The target is a cold-shock protein from Acidimicrobiales.

Target sequence: METDALLDGVVTSWDDPRGLGEITAADGRTFALQCTDLADGSRTTEAGAAVTFGVRPGHRGRWQAVAVTRR

Starting antibody Fv, numbered sequentially along each chain: VH: EVQLVESGGDLVKPGGSLKLSCAASRFTFSDYDMSWVRQTPDKRLEWVATITPLGSNTYYPDSVKGRFTISRDNAKNTLYLQMSSLRSEDTAMYYCAREDEDYFAYWGQGTSVTVSS VL: DVVMTQTPLSLPVSLGDQASISCRSSQSSQTPNGFAIRHWYLQKPGQSPKVLMYKVSNRASGVSDRFSGSGSGTDFTLKISRVEAEDLGVYFCSQVFDWRDTFGAGTKLELK

Co-folded model of the target and the binder:
Amino acid sequence: METDALLDGVVTSWDDPRGLGEITAADGRTFALQCTDLADGSRTTEAGAAVTFGVRPGHRGRWQAVAVTRR
Amino acid sequence: EVQLVESGGDLVKPGGSLKLSCAASRFTFSDYDMSWVRQTPDKRLEWVATITPLGSNTYYPDSVKGRFTISRDNAKNTLYLQMSSLRSEDTAMYYCAREDEDYFAYWGQGTSVTVSS
Amino acid sequence: DVVMTQTPLSLPVSLGDQASISCRSSQSSQTPNGFAIRHWYLQKPGQSPKVLMYKVSNRASGVSDRFSGSGSGTDFTLKISRVEAEDLGVYFCSQVFDWRDTFGAGTKLELK
């Protein structure tokens, strides 16, 4: 984990066939989401899900969500 | 060896439209982000568009957003750039590029677009 | 907007010289909103650009160990230990931040 702090956010998009999506934090920042970073191991989620998550370096200079857990 | 061949460059009038193509071969096209990068007459490089492997996301700089659309047909191993509302500052050599680890690892030979009255 | 400033814009050399090209980004390498990934490209006369260095210090496949890269924060540098004729051309620094690529204006490495 690159940061110690967890953030709160909402899954704002989810592409189930690819297992890829996006989380938007309350301050408007966006984070990349992939199915392997869902903490429950389900590999699936949905737009609108409320989550807590950690952050790591991601693709193309975006921060990536990790340990993504439903609130 | 990776091969990228651009086509469709032409001379067009301001306000016109043009569709560029890039034929990709000798790699699994659907595994890679693909991009268009242009080189203006003063030799500056400018990123124009990126599309993710399955086409789920596209990204553009403000200079072309709303006027250019990147797309891909993974069944035909072809990348496209639909350009509209062309301006003189869009005059450039347009390169197709494959991204590896967030850099442009392979570039085509380019196709030339000139926007002039 | 991110501005990438290359120094110098023209670098006349003799073969065998050491050469150094600098790039400064108006953006810090790490921010709460993202992080910068930085590269170097070489465009030889009459050719398309080609990747030379990626992620600051990694040489692309086939690139001579005469090339090295370093830097952090806002500044990064490309060095050539002994310039050879095949090194001539225009060097571009670049950065990726939050899916956006930005290029420097280029440094032309040319014979005196």

All structures and changes in binding described here were predicted by computation, and none was measured.

## Variant 1

Light-chain G34V + F97Y was far less likely to bind than the starting design, by the model. Gly34 in CDR-L1 had brushed the target's Gly61 and Trp63, and Phe97 in CDR-L3 its Arg60 and Gly61. The variant could not be placed reliably. A branched valine may have strained or crowded CDR-L1, but the edits were not separated.

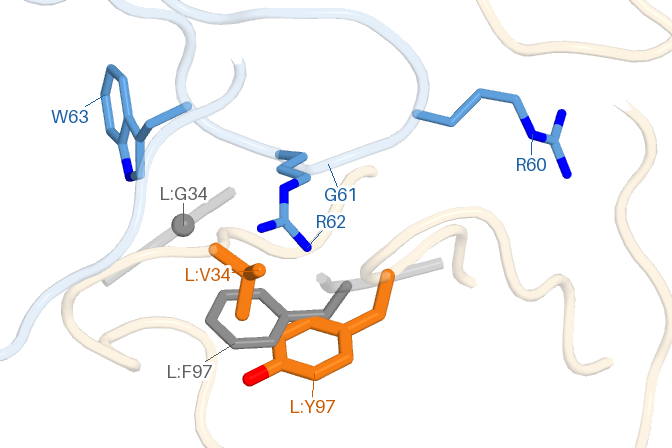
Light-chain G34V + F97Y near target Arg60, Gly61, Arg62 and Trp63, with old side chains gray, new ones orange and target residues blue. Each close-up shows one of several predicted models, with close polar atoms joined by dashes; a bond that most other predictions lack is treated as absent in the text.

## Variant 2

Light-chain P32G was predicted to bind more tightly than the start and became the best design so far. Pro32 in CDR-L1 had hydrogen-bonded through its backbone to target Trp63, which glycine only grazed. Light-chain Thr31 also lost its bond to Trp63, but neighbouring Asn33 gained a backbone-to-backbone one. Removing the rigid proline probably let the loop settle differently. In the heavy chain, Ser56 gained contact with target Arg18, while Asp102 lost a hydrogen bond to target His59.

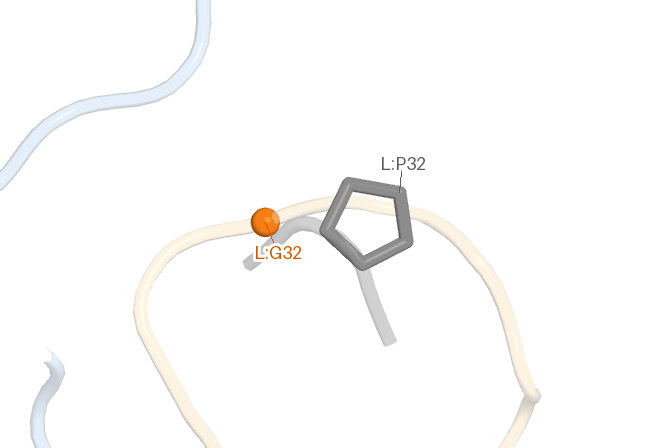
Light-chain P32G, with the old binder laid onto the new pose and no target residue near enough to draw.

## Variant 3

Heavy-chain N57M + Y103H raised predicted affinity, and both edits were carried forward. In CDR-H2, Asn57 had hardly reached target Leu20, whereas the longer, nonpolar methionine rested against it. Position 103 in CDR-H3 made no lasting target contact with either residue. The hydrophobic pairing was the likelier explanation, though it was not tested alone.

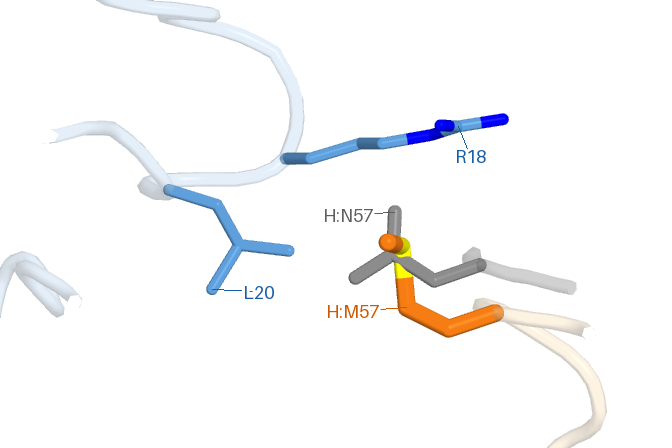
Heavy-chain N57M beside target Arg18 and Leu20.

## Variant 4

Heavy-chain D102E + light-chain V96I was expected to reduce affinity relative to variant 3 and was dropped. Glu102 in CDR-H3 kept aspartate's hydrogen bond to the target Arg60 backbone but lost contact with target His59. Ile96 in CDR-L3 lay against Arg60, as valine had. Heavy-chain Glu99 and light-chain Asp98 each lost a contact with that arginine, suggesting little room for larger side chains around it.

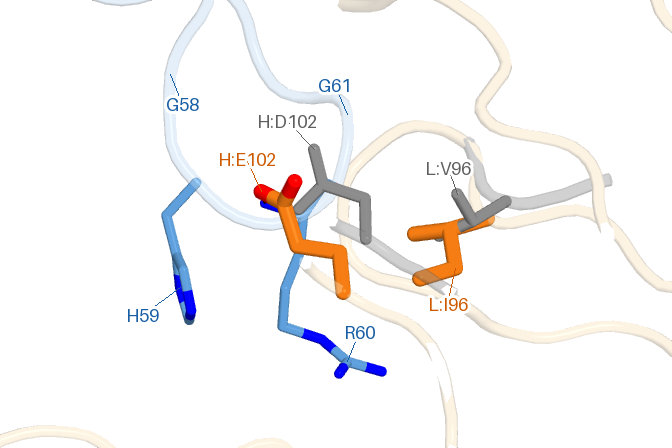
Heavy-chain D102E + light-chain V96I with target Gly58, His59, Arg60 and Gly61.

## Variant 5

With light-chain F35L + V96Q, the model rated binding far less likely than for variant 3. Phe35 in CDR-L1 had covered the target's Pro57, Gly61, Arg62 and Trp63, and Val96 had flanked its Arg60. No dependable complex emerged. Losing the broad aromatic face, adding a polar group at 96, or both could have been responsible.

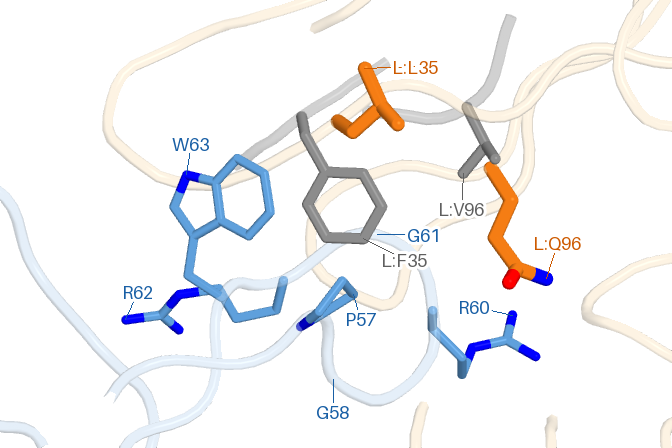
Light-chain F35L + V96Q among target Pro57, Gly58 and Arg60 to Trp63.

## Variant 6

Light-chain N33V + G34W was also much less likely to bind, by the model. In CDR-L1, Asn33 had hydrogen-bonded to the target's Thr30, Arg62 and Trp63, and the Gly34 backbone to Trp63. The variant's position remained uncertain. Valine cannot make side-chain hydrogen bonds, and tryptophan may have been too bulky for the glycine's place.

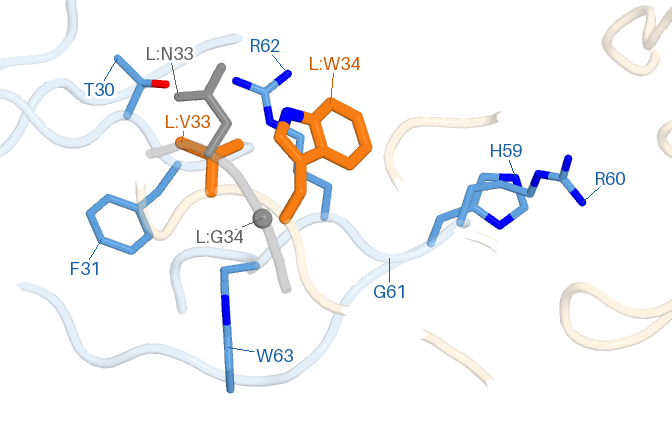
Light-chain N33V + G34W near target Thr30, Phe31 and His59 to Trp63.

## Variant 7

Heavy-chain D102G + light-chain I37V + D98G sharply lowered the modelled likelihood of binding. All three original residues had contacted target Arg60, and Asp98 in CDR-L3 had also formed a salt bridge with target Arg62. No trustworthy arrangement was found, plausibly because two negative charges and some nonpolar bulk vanished together from a positively charged site.

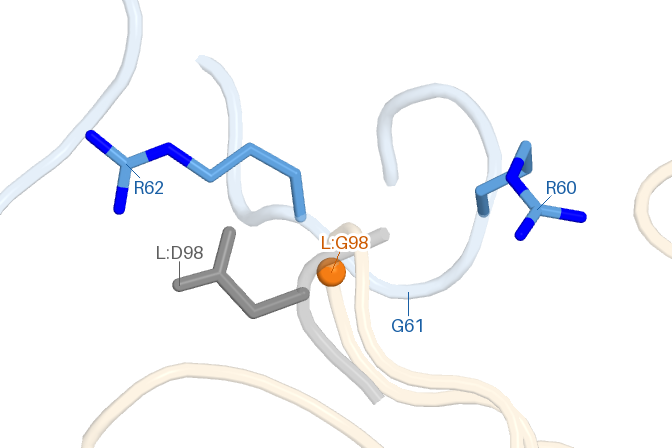
Light-chain D98G near target Arg60, Gly61 and Arg62, with the variant laid onto the earlier design's pose.

## Variant 8

Heavy-chain E99D + light-chain I37S + R100G was far less likely to bind in the model. Glu99 in CDR-H3 had formed a salt bridge with target Arg60, Ile37 in CDR-L1 had pressed against Arg60 and Gly61, and Arg100 in CDR-L3 had only skimmed Arg60. The variant could not be positioned with confidence. Serine may have left a gap, or glycine loosened CDR-L3, while E99D at least preserved the charge.

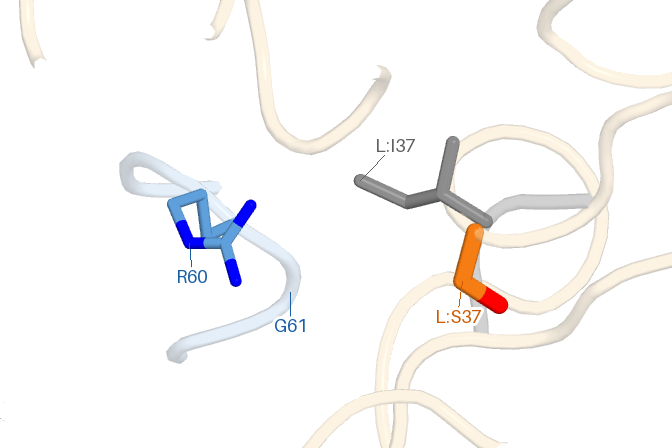
Light-chain I37S near target Arg60 and Gly61, with the variant laid onto the earlier design's pose.

## Variant 9

Light-chain W99N was predicted to bind more weakly than variant 3. Tryptophan in CDR-L3 had lain against the target's His59, Arg60 and Arg62. Asparagine kept the backbone hydrogen bonds to Arg60 but none of that packing, and heavy-chain Glu99 and light-chain Ile37 lost packing with Arg60 too. This lone edit suggested that the large ring, well suited to arginine neighbours, supplied something the backbone could not.

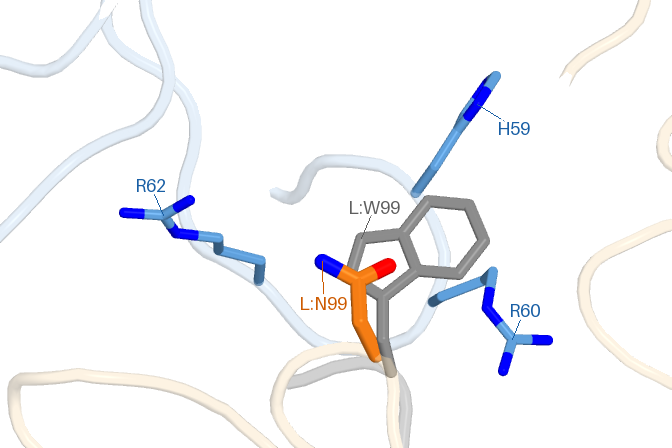
Light-chain W99N with target His59, Arg60 and Arg62.

## Variant 10

Heavy-chain E99D + E101D + light-chain F97Y was expected to enhance affinity, and it replaced variant 3 as the best design so far. Asp99 retained the salt bridge and packing with target Arg60, position 101 in CDR-H3 still had no steady target contact, and Tyr97 stayed at the fringe. Light-chain Asn33 nestled against target Thr30, while light-chain Trp99 lost one hydrogen bond to Arg60. These shifts did not clearly explain the gain. They did show that E99D and F97Y could be accommodated, pointing suspicion toward their partner edits in variants 8 and 1.

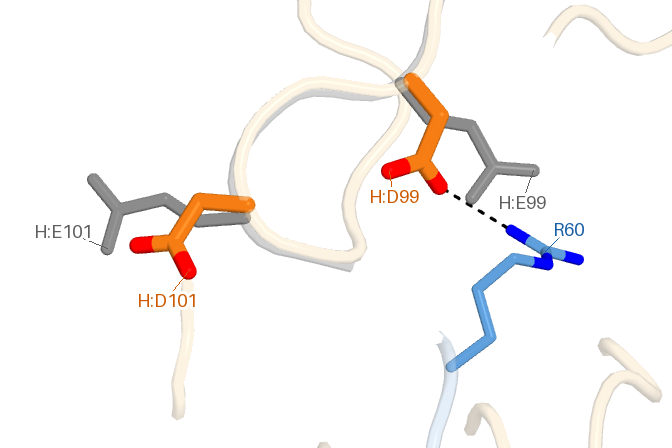
Heavy-chain E99D + E101D with target Arg60.

## Variant 11

Predicted affinity was much lower for heavy-chain S56Q + light-chain N33Q + F35Q than for variant 10. Gln56 in CDR-H2 gained a hydrogen bond to the target Arg18 backbone. However, Gln33 lost asparagine's contacts with target Thr30, and Gln35 packed only against target Trp63, giving up Pro57 and Arg62. Both kept their backbone bonds, so the side-chain losses probably outweighed the gain.

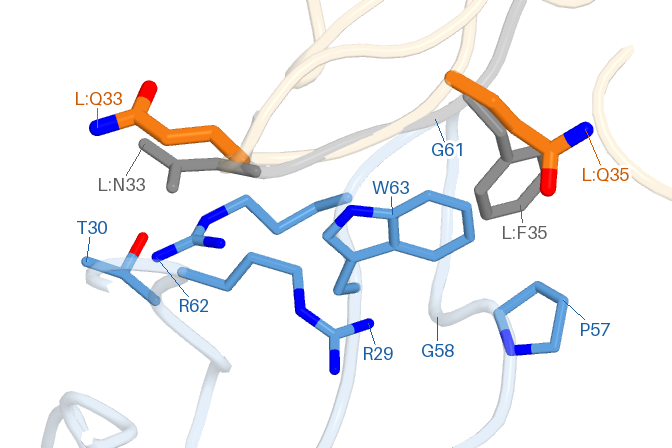
Light-chain N33Q + F35Q near target Arg29, Thr30, Pro57, Gly58 and Gly61 to Trp63.

## Variant 12

Heavy-chain M57N + light-chain G32P + Y97F, restoring three starting residues, was predicted to bind far more weakly. Asn57 gave up methionine's packing with target Leu20, and Phe97 remained peripheral. Pro32 leaned on target Arg29, but light-chain Asn33 lost contacts with target Thr30 and Arg62. This fitted the earlier readings of positions 57 and 32 without separating them.

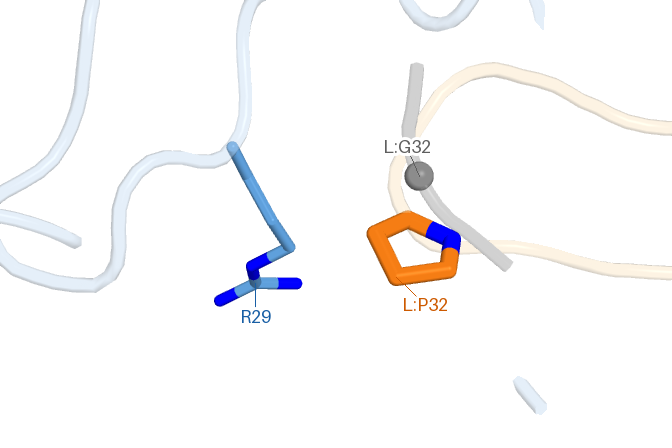
Light-chain G32P beside target Arg29.

## Variant 13

Light-chain G32E + F35N was expected to reduce affinity greatly. Glu32 made backbone hydrogen bonds to target Thr30 and Trp63 that glycine had lacked, but light-chain Asn33 and Gly34 lost bonds to those same residues. Asn35 packed only against Trp63. As with glutamine, a polar side chain seemed a poor substitute for the phenyl ring.

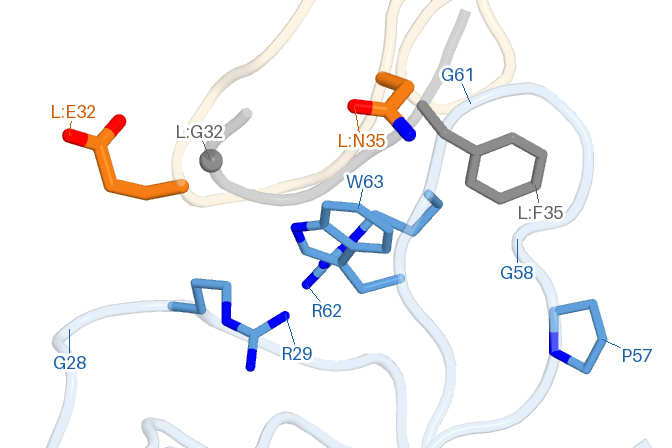
Light-chain G32E + F35N near target Gly28, Arg29, Pro57, Gly58 and Gly61 to Trp63.

## Variant 14

Light-chain R100Q left predicted affinity about the same and was not adopted. Neither residue made a persistent target contact from this CDR-L3 position, so its charge appeared to matter little.

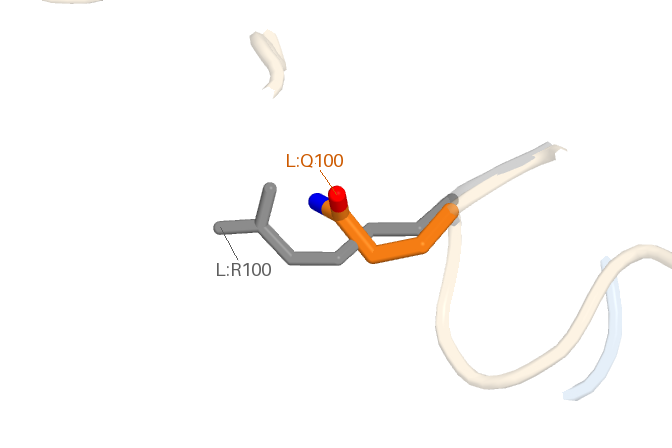
Light-chain R100Q, with no target residue near enough to draw.

## Variant 15

Heavy-chain D102K + light-chain Q30H had lower predicted affinity than variant 10. Lysine lost aspartate's hydrogen bond and packing with target Arg60, and its positive charge may have repelled that arginine. His30 in CDR-L1 lost only faint contacts with target Glu2 and Trp63, making D102K the likelier cause.

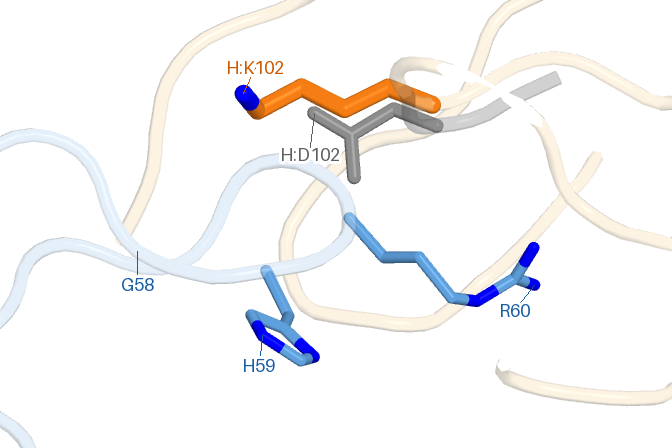
Heavy-chain D102K near target Gly58, His59 and Arg60.

## Variant 16

By the model, heavy-chain D99Y + light-chain F35L was much less likely to bind. The edits removed an acid paired with target Arg60 and the ring spanning target Pro57 to Trp63. No reliable complex was obtained, and either loss could have accounted for that.

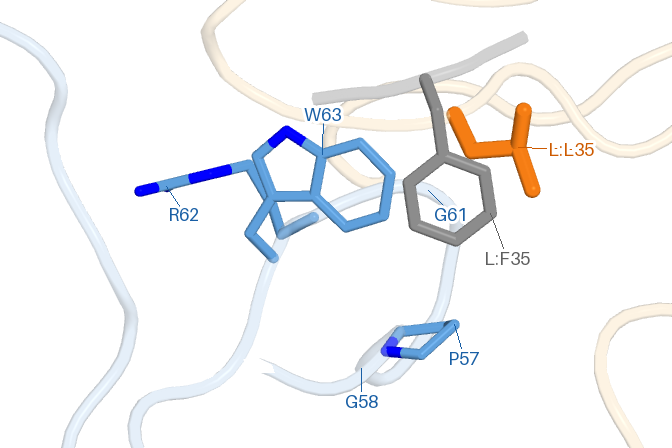
Light-chain F35L near target Pro57, Gly58, Gly61, Arg62 and Trp63.

## The final design and what the target favored

Variant 10 was the best overall, carrying heavy-chain N57M + E99D + E101D + Y103H and light-chain P32G + F97Y. It was predicted to bind far more tightly than the start, with moderate confidence in the interface.

Final sequence: VH: EVQLVESGGDLVKPGGSLKLSCAASRFTFSDYDMSWVRQTPDKRLEWVATITPLGSMTYYPDSVKGRFTISRDNAKNTLYLQMSSLRSEDTAMYYCARDDDDHFAYWGQGTSVTVSS VL: DVVMTQTPLSLPVSLGDQASISCRSSQSSQTGNGFAIRHWYLQKPGQSPKVLMYKVSNRASGVSDRFSGSGSGTDFTLKISRVEAEDLGVYFCSQVYDWRDTFGAGTKLELK

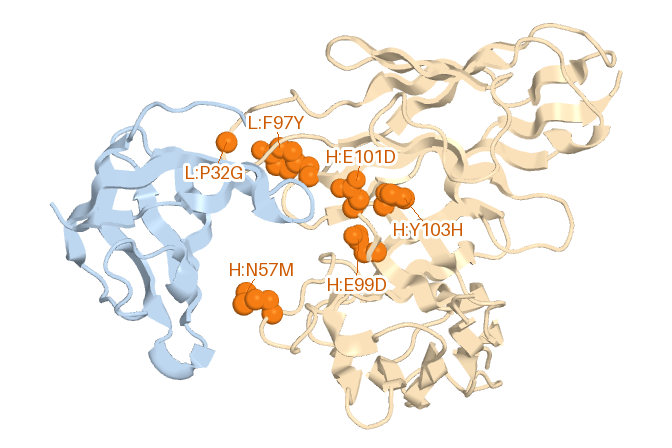
The final complex, with the target pale blue, the binder pale orange and side chains that differ from the start as orange spheres.

The predictions favored surrounding target Arg60 and Arg62 with acids. Heavy-chain Asp99 and light-chain Asp98 and Asp101 formed salt bridges, and heavy-chain Asp102 bonded to the Arg60 backbone. Light-chain Ile37, Val96 and Trp99 supplied nonpolar walls, while heavy-chain Asp33 hydrogen-bonded to target His59.

Along the target's Thr30 and Trp63, the predictions favored light-chain glycines at 32 and 34, a short hydrogen-bonding asparagine at 33 and aromatic phenylalanine at 35. Hydrophobic methionine at heavy-chain 57 suited target Leu20.

They disfavored shrinking light-chain Trp99 and, on evidence from combined edits only, replacing light-chain Phe35, enlarging light-chain Gly34, removing the acids, or putting extra bulk or positive charge beside target Arg60.